A binder at this site on hydroxymyristoyl-ACP dehydratase, from Bacteroidota, faced a mixed surface. Hydrophobic side chains sat close to acidic ones, and backbone groups in loops and along a strand offered hydrogen bonds. The chemical problem was to cover the nonpolar parts without leaving polar groups cut off from water and unpartnered.

Target sequence: MGIFEKALISGDELLEYIPQRCPFVMVDSYYGKRELSSFTGLTVRDGNVLTDGNLFSESGLIEHMAQSAAVSAGVDFIARGSSVPKGFIGAVSKMKIRMLPEVGKKLNTTITEIQKFQGISLVSAKVECEDQIVAECELKIFLQENE

Starting nanobody (VHH): QVQLVESGGGLVQAGGSLRLSCAVSGRTGSITVMGWFRQAPGKEREFVAGINWENGKTYVADSAKGRFTISRDNAKNSVYLQMDSLKPEDTALYYCAARSIAYDPDEDTYSVQFYWGQGTQVTVSS

Modelled complex:
Amino acid sequence: MGIFEKALISGDELLEYIPQRCPFVMVDSYYGKRELSSFTGLTVRDGNVLTDGNLFSESGLIEHMAQSAAVSAGVDFIARGSSVPKGFIGAVSKMKIRMLPEVGKKLNTTITEIQKFQGISLVSAKVECEDQIVAECELKIFLQENE
Amino acid sequence: QVQLVESGGGLVQAGGSLRLSCAVSGRTGSITVMGWFRQAPGKEREFVAGINWENGKTYVADSAKGRFTISRDNAKNSVYLQMDSLKPEDTALYYCAARSIAYDPDEDTYSVQFYWGQGTQVTVSS
Repeated sequence: MGIFEKALISGDELLEYIPQRCPFVMVDSYYGKRELSSFTGLTVRDGNVLTDGNLFSESGLIEHMAQSAAVSAGVDFIARGSSVPKGFIGAVSKMKIRMLPEVGKKLNTTITEIQKFQGISLVSAKVECEDQIVAECELKIFLQENE
Repeated sequence: QVQLVESGGGLVQAGGSLRLSCAVSGRTGSITVMGWFRQAPGKEREFVAGINWENGKTYVADSAKGRFTISRDNAKNSVYLQMDSLKPEDTALYYCAARSIAYDPDEDTYSVQFYWGQGTQVTVSS
């Protein structure tokens, strides 16, 4: 059974890790972490607000990768017994979008930690659909500590 | 940065109508989706209606389907929620929300943000 077959966290449970709510949620599954990589997913639905015609938009892919990074970071804090920081701030660089996924397709996303320094986490994101890479980027995640 | 200001809330009798407005200011060209959420006392904030900023496609929650209509006015950078056939269970604080993806050409990066307004109260009496 592949890593993207059994979600550890899905649906409404993911809402603990992000401020977005349906239909603004662009991540619906968390499959866990292996080494420095975390695995997330999204089934592209016609009801998703960032679907344009039959295709998931570039904005949707950017949101998906950003929200996937936020979920992955939030899970790490809870696993260490810490509270999830409020106000994830993402900067996205080195964006490459190779194709736009169709409605009904399942996105399999890998978030890999590159570097962590003083509350800033640099990660890479790779989104696959049907074993083909559809999007990649790097994200800087700025964690705002709870006051 | 994006700022959202709601207006149009108030007291209305059941079966009545009300129109909420959300004025959008700041870096409005970066907005991808806007919508309305509501929060009743003691309940979680819930989605009411949304609109794709680029293509105008709208989405309405099941609880409001057929009664509420979301629309936008590009010239005024405003989003509206027309609420008809109001029920006491529609009583809530209504929030405008926006998602933004802003490109910074100097750094070749995208900034992804989610913005909330202050809320406007809607009270529906029986």

Numbering ran sequentially along each chain and followed no antibody scheme. All structures and binding outcomes were computational predictions from a model of the interface, and none was measured. Each candidate was built on the incumbent, the best design up to that point, and compared with it.

Asn52Met replaced a CDR2 asparagine that hydrogen-bonded to the backbone of target Val49. The candidate scored far below the incumbent, and the model could not place it reliably. Methionine is longer and cannot make the same bond, so it may have fitted poorly against this target loop.

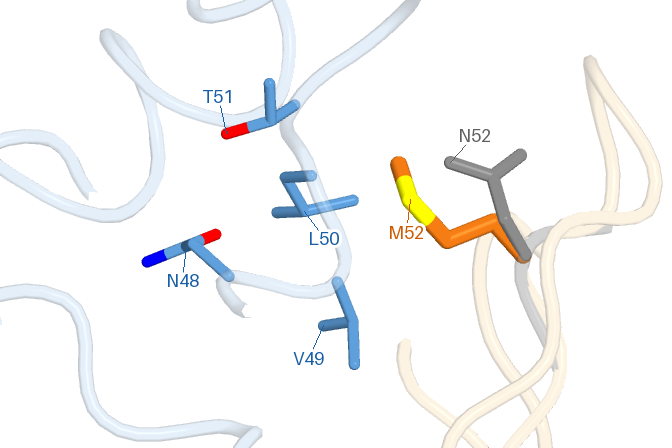
Asn52Met, laid onto the earlier design's pose beside target Asn48, Val49, Leu50 and Thr51, with the old side chain gray, the new one orange and target residues blue. Here and below, any dashes link polar atoms that lie close in one sampled model; a bond that most other predictions lack is treated as absent in the text.

Thr32Glu changed a CDR1 residue that rested against target Ser59. It underperformed badly in silico and gave no dependable complex. One plausible cause was the arrival of a long, negatively charged side chain near a helix that already carried target Glu58 and Glu63.

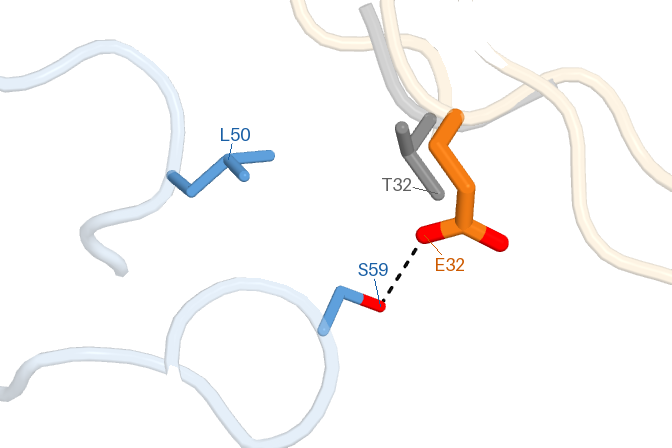
Thr32Glu with target Leu50 and Ser59.

In CDR3, Tyr110Val altered a residue whose side chain lay against target Ile62 and Met95 while its backbone hydrogen-bonded to that of target Val92. The mutation was expected to reduce affinity sharply, and the binding mode became uncertain. Valine was probably too short to reach the surface that tyrosine had covered.

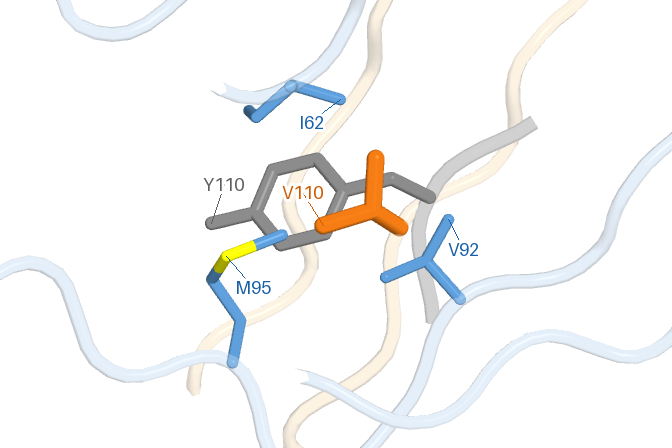
Tyr110Val with target Ile62, Val92 and Met95.

Next door, Ser111Arg replaced a serine that only grazed target Gly90. This candidate scored level with the incumbent and was not kept. The arginine brushed target Ile89 and Gly90, while binder Arg99 stopped packing against target Glu63. The position appeared to have room for a large side chain but little use for this one.

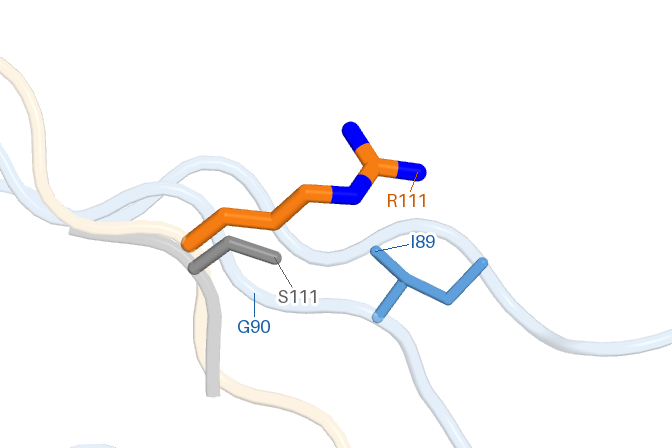
Ser111Arg with target Ile89 and Gly90.

Asn52Asp returned to the asparagine bonded to the target's Val49 backbone. It scored far below the incumbent, with no trustworthy pose. Aspartate has nearly the same shape but is charged and cannot donate a hydrogen bond, which may have made it a poor neighbor for the loop's carbonyl oxygens.

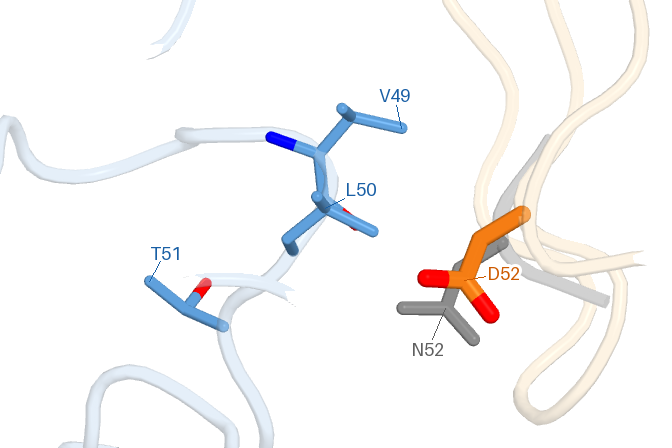
Asn52Asp with target Val49, Leu50 and Thr51.

Asn55Asp made the same substitution further along CDR2, where the asparagine hydrogen-bonded to target Asp52. The candidate underperformed in silico, and its placement was unresolved. Turning a hydrogen-bond partner into a second carboxylate would be likely to introduce repulsion.

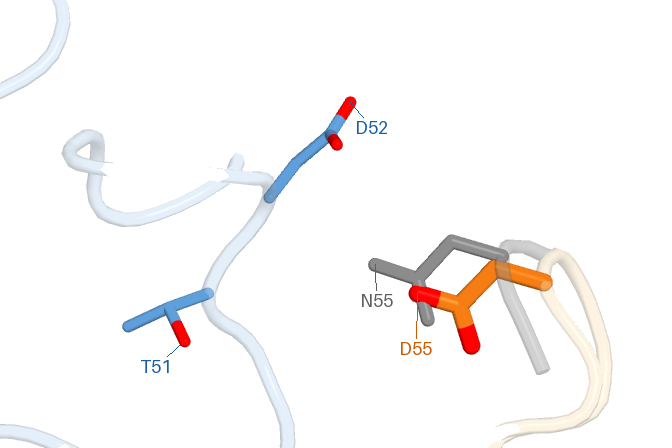
Asn55Asp with target Thr51 and Asp52.

Asn52Gln lengthened by one carbon the side chain that reached the backbone of target Val49. It was expected to reduce affinity, though less severely than methionine or aspartate, and again no reliable pose emerged. Because the amide was retained, the result suggested that length mattered here as well as polarity.

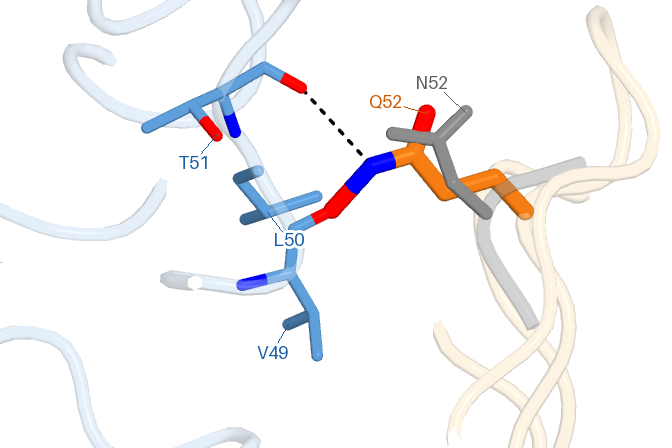
Asn52Gln with target Val49, Leu50 and Thr51.

Tyr110Trp enlarged the ring that lay on target Ile62 and Met95, beside the backbone bond to Val92. This candidate scored below the incumbent and could not be positioned with confidence. Aromatic character was apparently not enough, perhaps because the broad, rigid indole did not fit the space.

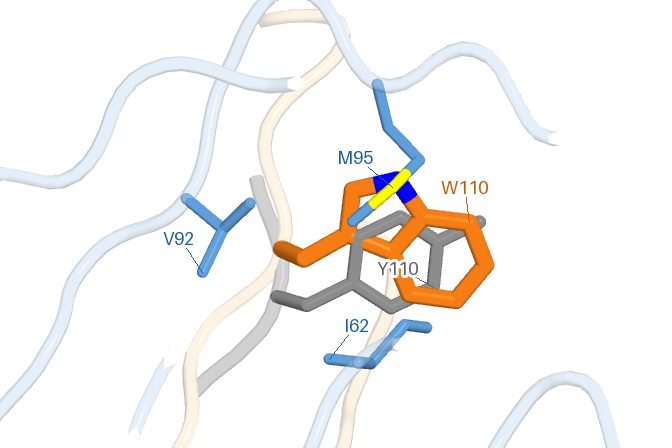
Tyr110Trp with target Ile62, Val92 and Met95.

Ile101Pro replaced a CDR3 side chain nestled against Ser59 and Ile62 on the target helix. A large loss of affinity was predicted, and the model settled on no clear arrangement. Proline shortens the nonpolar reach and restricts the backbone, and either effect could have been responsible.

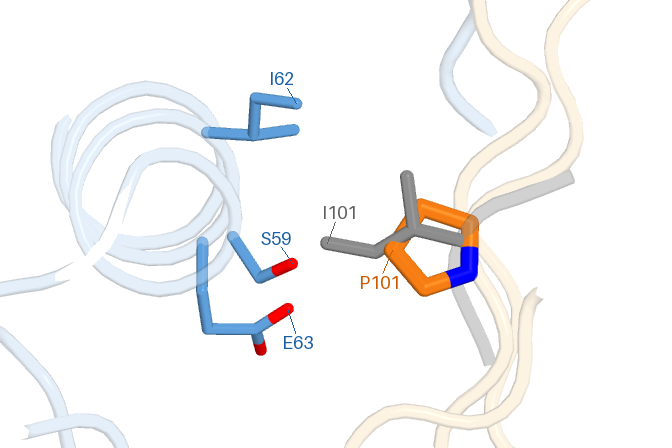
Ile101Pro with target Ser59, Ile62 and Glu63.

Ser100Pro changed the adjacent CDR3 residue, which had no consistent contact with the target. It underperformed the incumbent in silico and left the pose in doubt. Direct contacts did not explain this, although proline may have distorted the backbone that positioned binder Arg99 and Ile101.

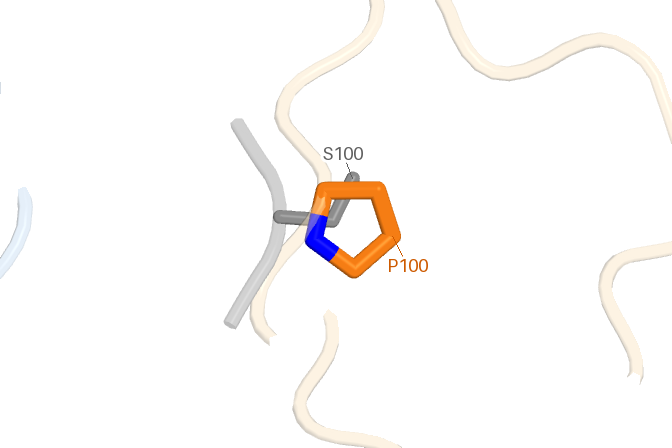
Ser100Pro, with no target residue near enough to be drawn.

Val33Ala trimmed a CDR1 side chain that sat on a hydrophobic patch formed by target Phe24, Val49 and Leu50. The candidate scored below the incumbent, without a well-defined complex. In this background, losing two methyl groups probably left the patch too thinly covered.

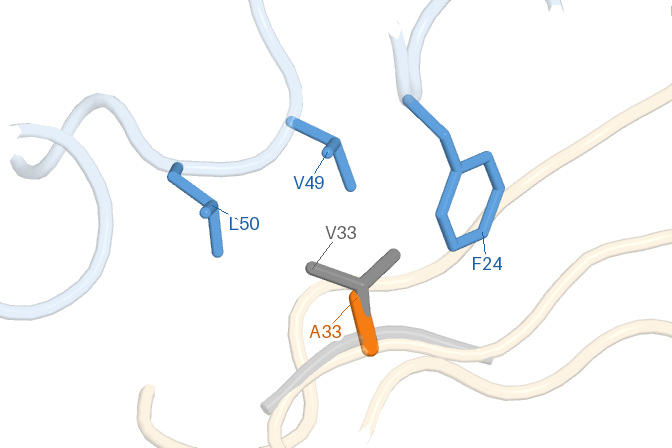
Val33Ala with target Phe24, Val49 and Leu50.

Val112Pro altered a CDR3 valine in only glancing contact with target Ile62, Glu63, Gly90 and Val92. It outperformed the starting design in silico and became the incumbent. The proline itself touched target Glu63 and Gly90 only lightly, while binder Asn55 gained a hydrogen bond to the backbone of target Thr51. Such sparse local contacts hardly explained the gain, so the ring may instead have steadied CDR3 in a suitable shape.

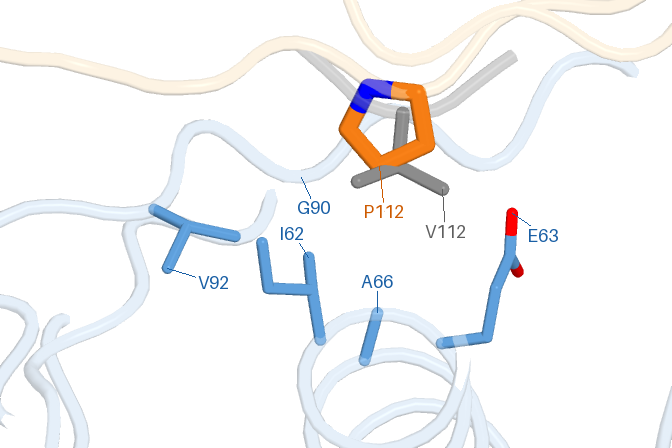
Val112Pro with target Ile62, Glu63, Ala66, Gly90 and Val92.

Arg99Leu, made with Pro112 in place, removed a CDR3 arginine that packed against target Glu63 and formed a salt bridge with it. The mutation was expected to enhance affinity greatly, and it was carried forward. Leucine still lay against Glu63 and also reached target Phe24. Binder Thr32 picked up contact with target Ser59, and framework Phe37 with target Arg21 and Cys22. Meanwhile, binder Lys57 lost its bond to the target's Asp46 backbone, and binder Tyr59 stopped packing on target Asn48. Covering the hydrophobic patch was probably worth more than the ion pair, since arginine is costly to remove from water.

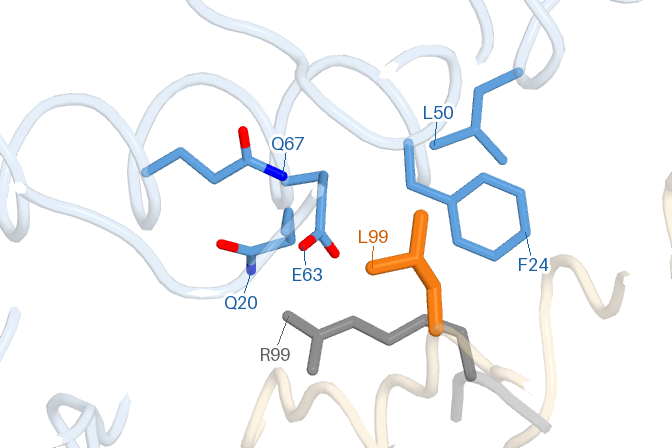
Arg99Leu with target Gln20, Phe24, Leu50, Glu63 and Gln67.

Val33Ala was then tried on the incumbent carrying Leu99 and Pro112, where the valine still touched target Phe24, Val49 and Leu50. This time the candidate scored about even, and valine stayed. Alanine held on to Phe24 and Val49, while binder Leu99 gave up target Glu63 and took over Leu50. Binder Asn52 gained a bond to the target's Thr51 backbone, and binder Tyr59 again packed on target Asn48. Leucine seemed to cover for the missing methyl groups, showing how the cost of a mutation could depend on its neighbors.

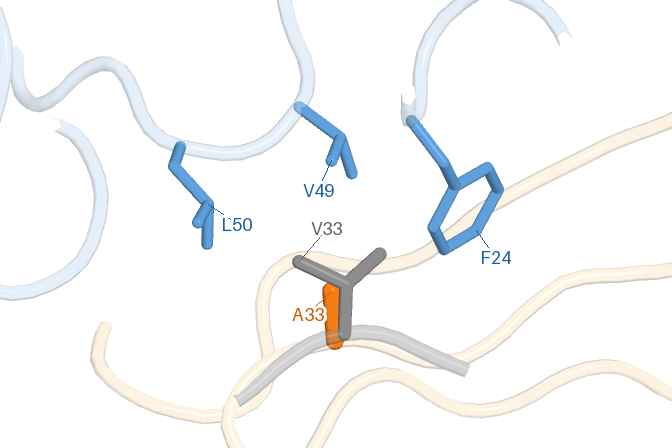
Val33Ala in the Arg99Leu+Val112Pro background, with target Phe24, Val49 and Leu50.

Tyr110Arg replaced the ring on target Ile62 and Met95, at the position paired with the Val92 backbone. Little change in affinity was predicted, and tyrosine was retained. Arginine preserved the backbone bond and the Met95 contact, and exchanged packing on Ile62 for a salt bridge with target Glu58. Its long, flexible chain may have supplied reach that valine lacked without tryptophan's bulk, although those two were tested in the starting background.

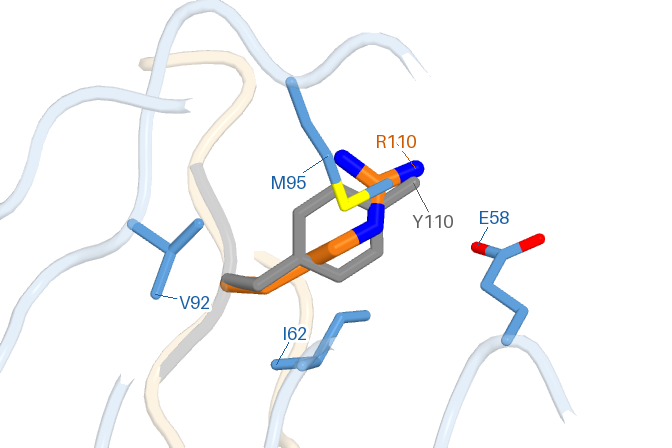
Tyr110Arg with target Glu58, Ile62, Val92 and Met95.

Asn52Ser shortened the CDR2 side chain bonded to the backbone of target Val49. The candidate performed much like the incumbent in silico and did not replace it. Serine merely skimmed Val49, and binder Thr32 lost its contact with target Ser59. The hydrogen bond thus looked dispensable, at least in this improved background. The earlier losses at this position may have owed more to added length or charge.

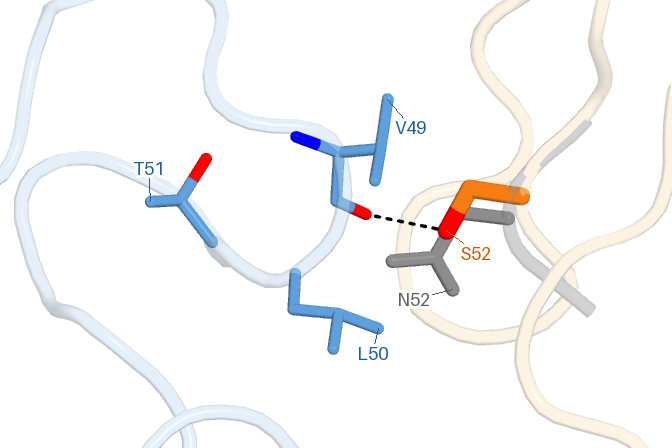
Asn52Ser with target Val49, Leu50 and Thr51.

Pro112Ile exchanged the CDR3 proline, which in the incumbent now rested on target Ala66 and Val92. It scored below the incumbent and was dropped. Isoleucine kept both contacts and added target Ile62. Framework Trp116 gained a bond to the backbone of target Pro19, while binder Thr32 lost target Ser59. The added packing did not help, which fitted the idea that proline's advantage over both valine and isoleucine lay in constraining the loop.

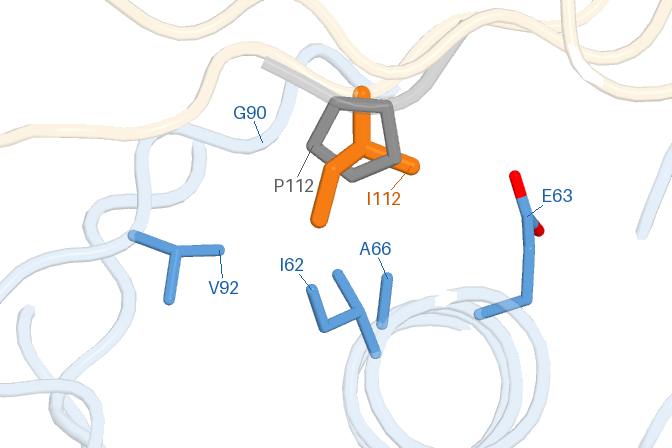
Pro112Ile with target Ile62, Glu63, Ala66, Gly90 and Val92.

Thr109Gln changed a CDR3 threonine that lay along the target strand at Val92 and Ser93. Predicted affinity was essentially unchanged, so the incumbent stood. Glutamine made only faint contact with target Ala91 and Val92, suggesting that the threonine's packing had contributed little.

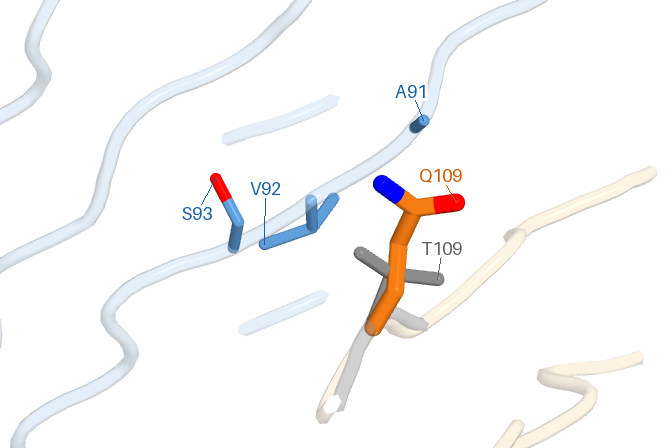
Thr109Gln with target Ala91, Val92 and Ser93.

The best design overall was Arg99Leu+Val112Pro, which scored far above the starting nanobody and had a confidently predicted interface.

Final sequence: QVQLVESGGGLVQAGGSLRLSCAVSGRTGSITVMGWFRQAPGKEREFVAGINWENGKTYVADSAKGRFTISRDNAKNSVYLQMDSLKPEDTALYYCAALSIAYDPDEDTYSPQFYWGQGTQVTVSS

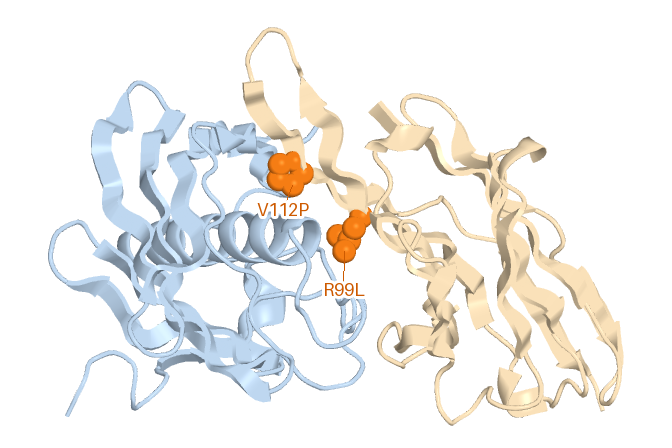
The whole final complex, with the target pale blue, the binder pale orange and the side chains that differ from the start shown as orange spheres.

Taken together, the predictions favored nonpolar cover for the target patch of Phe24, Val49 and Leu50. Leucine at binder position 99 was preferred there even at the price of a salt bridge, and alanine could stand in for binder Val33 only in the improved background. Binder Phe37, Phe47, Phe114 and Trp116 covered the target loop from Pro19 to Phe24, though none was varied. Toward the target helix and strand, the predictions favored Ile101 and Pro112 in the binder, along with tyrosine or arginine at 110, where the backbone paired with target Val92. Binder positions 109 and 111 tolerated the substitutions tried.

In CDR2, the predictions favored a small, neutral, polar residue at 52 and an uncharged hydrogen-bonding partner at 55. They argued against acidic side chains at binder positions 32, 52 and 55, longer ones at 52, valine or tryptophan at 110, and proline at 100 or 101.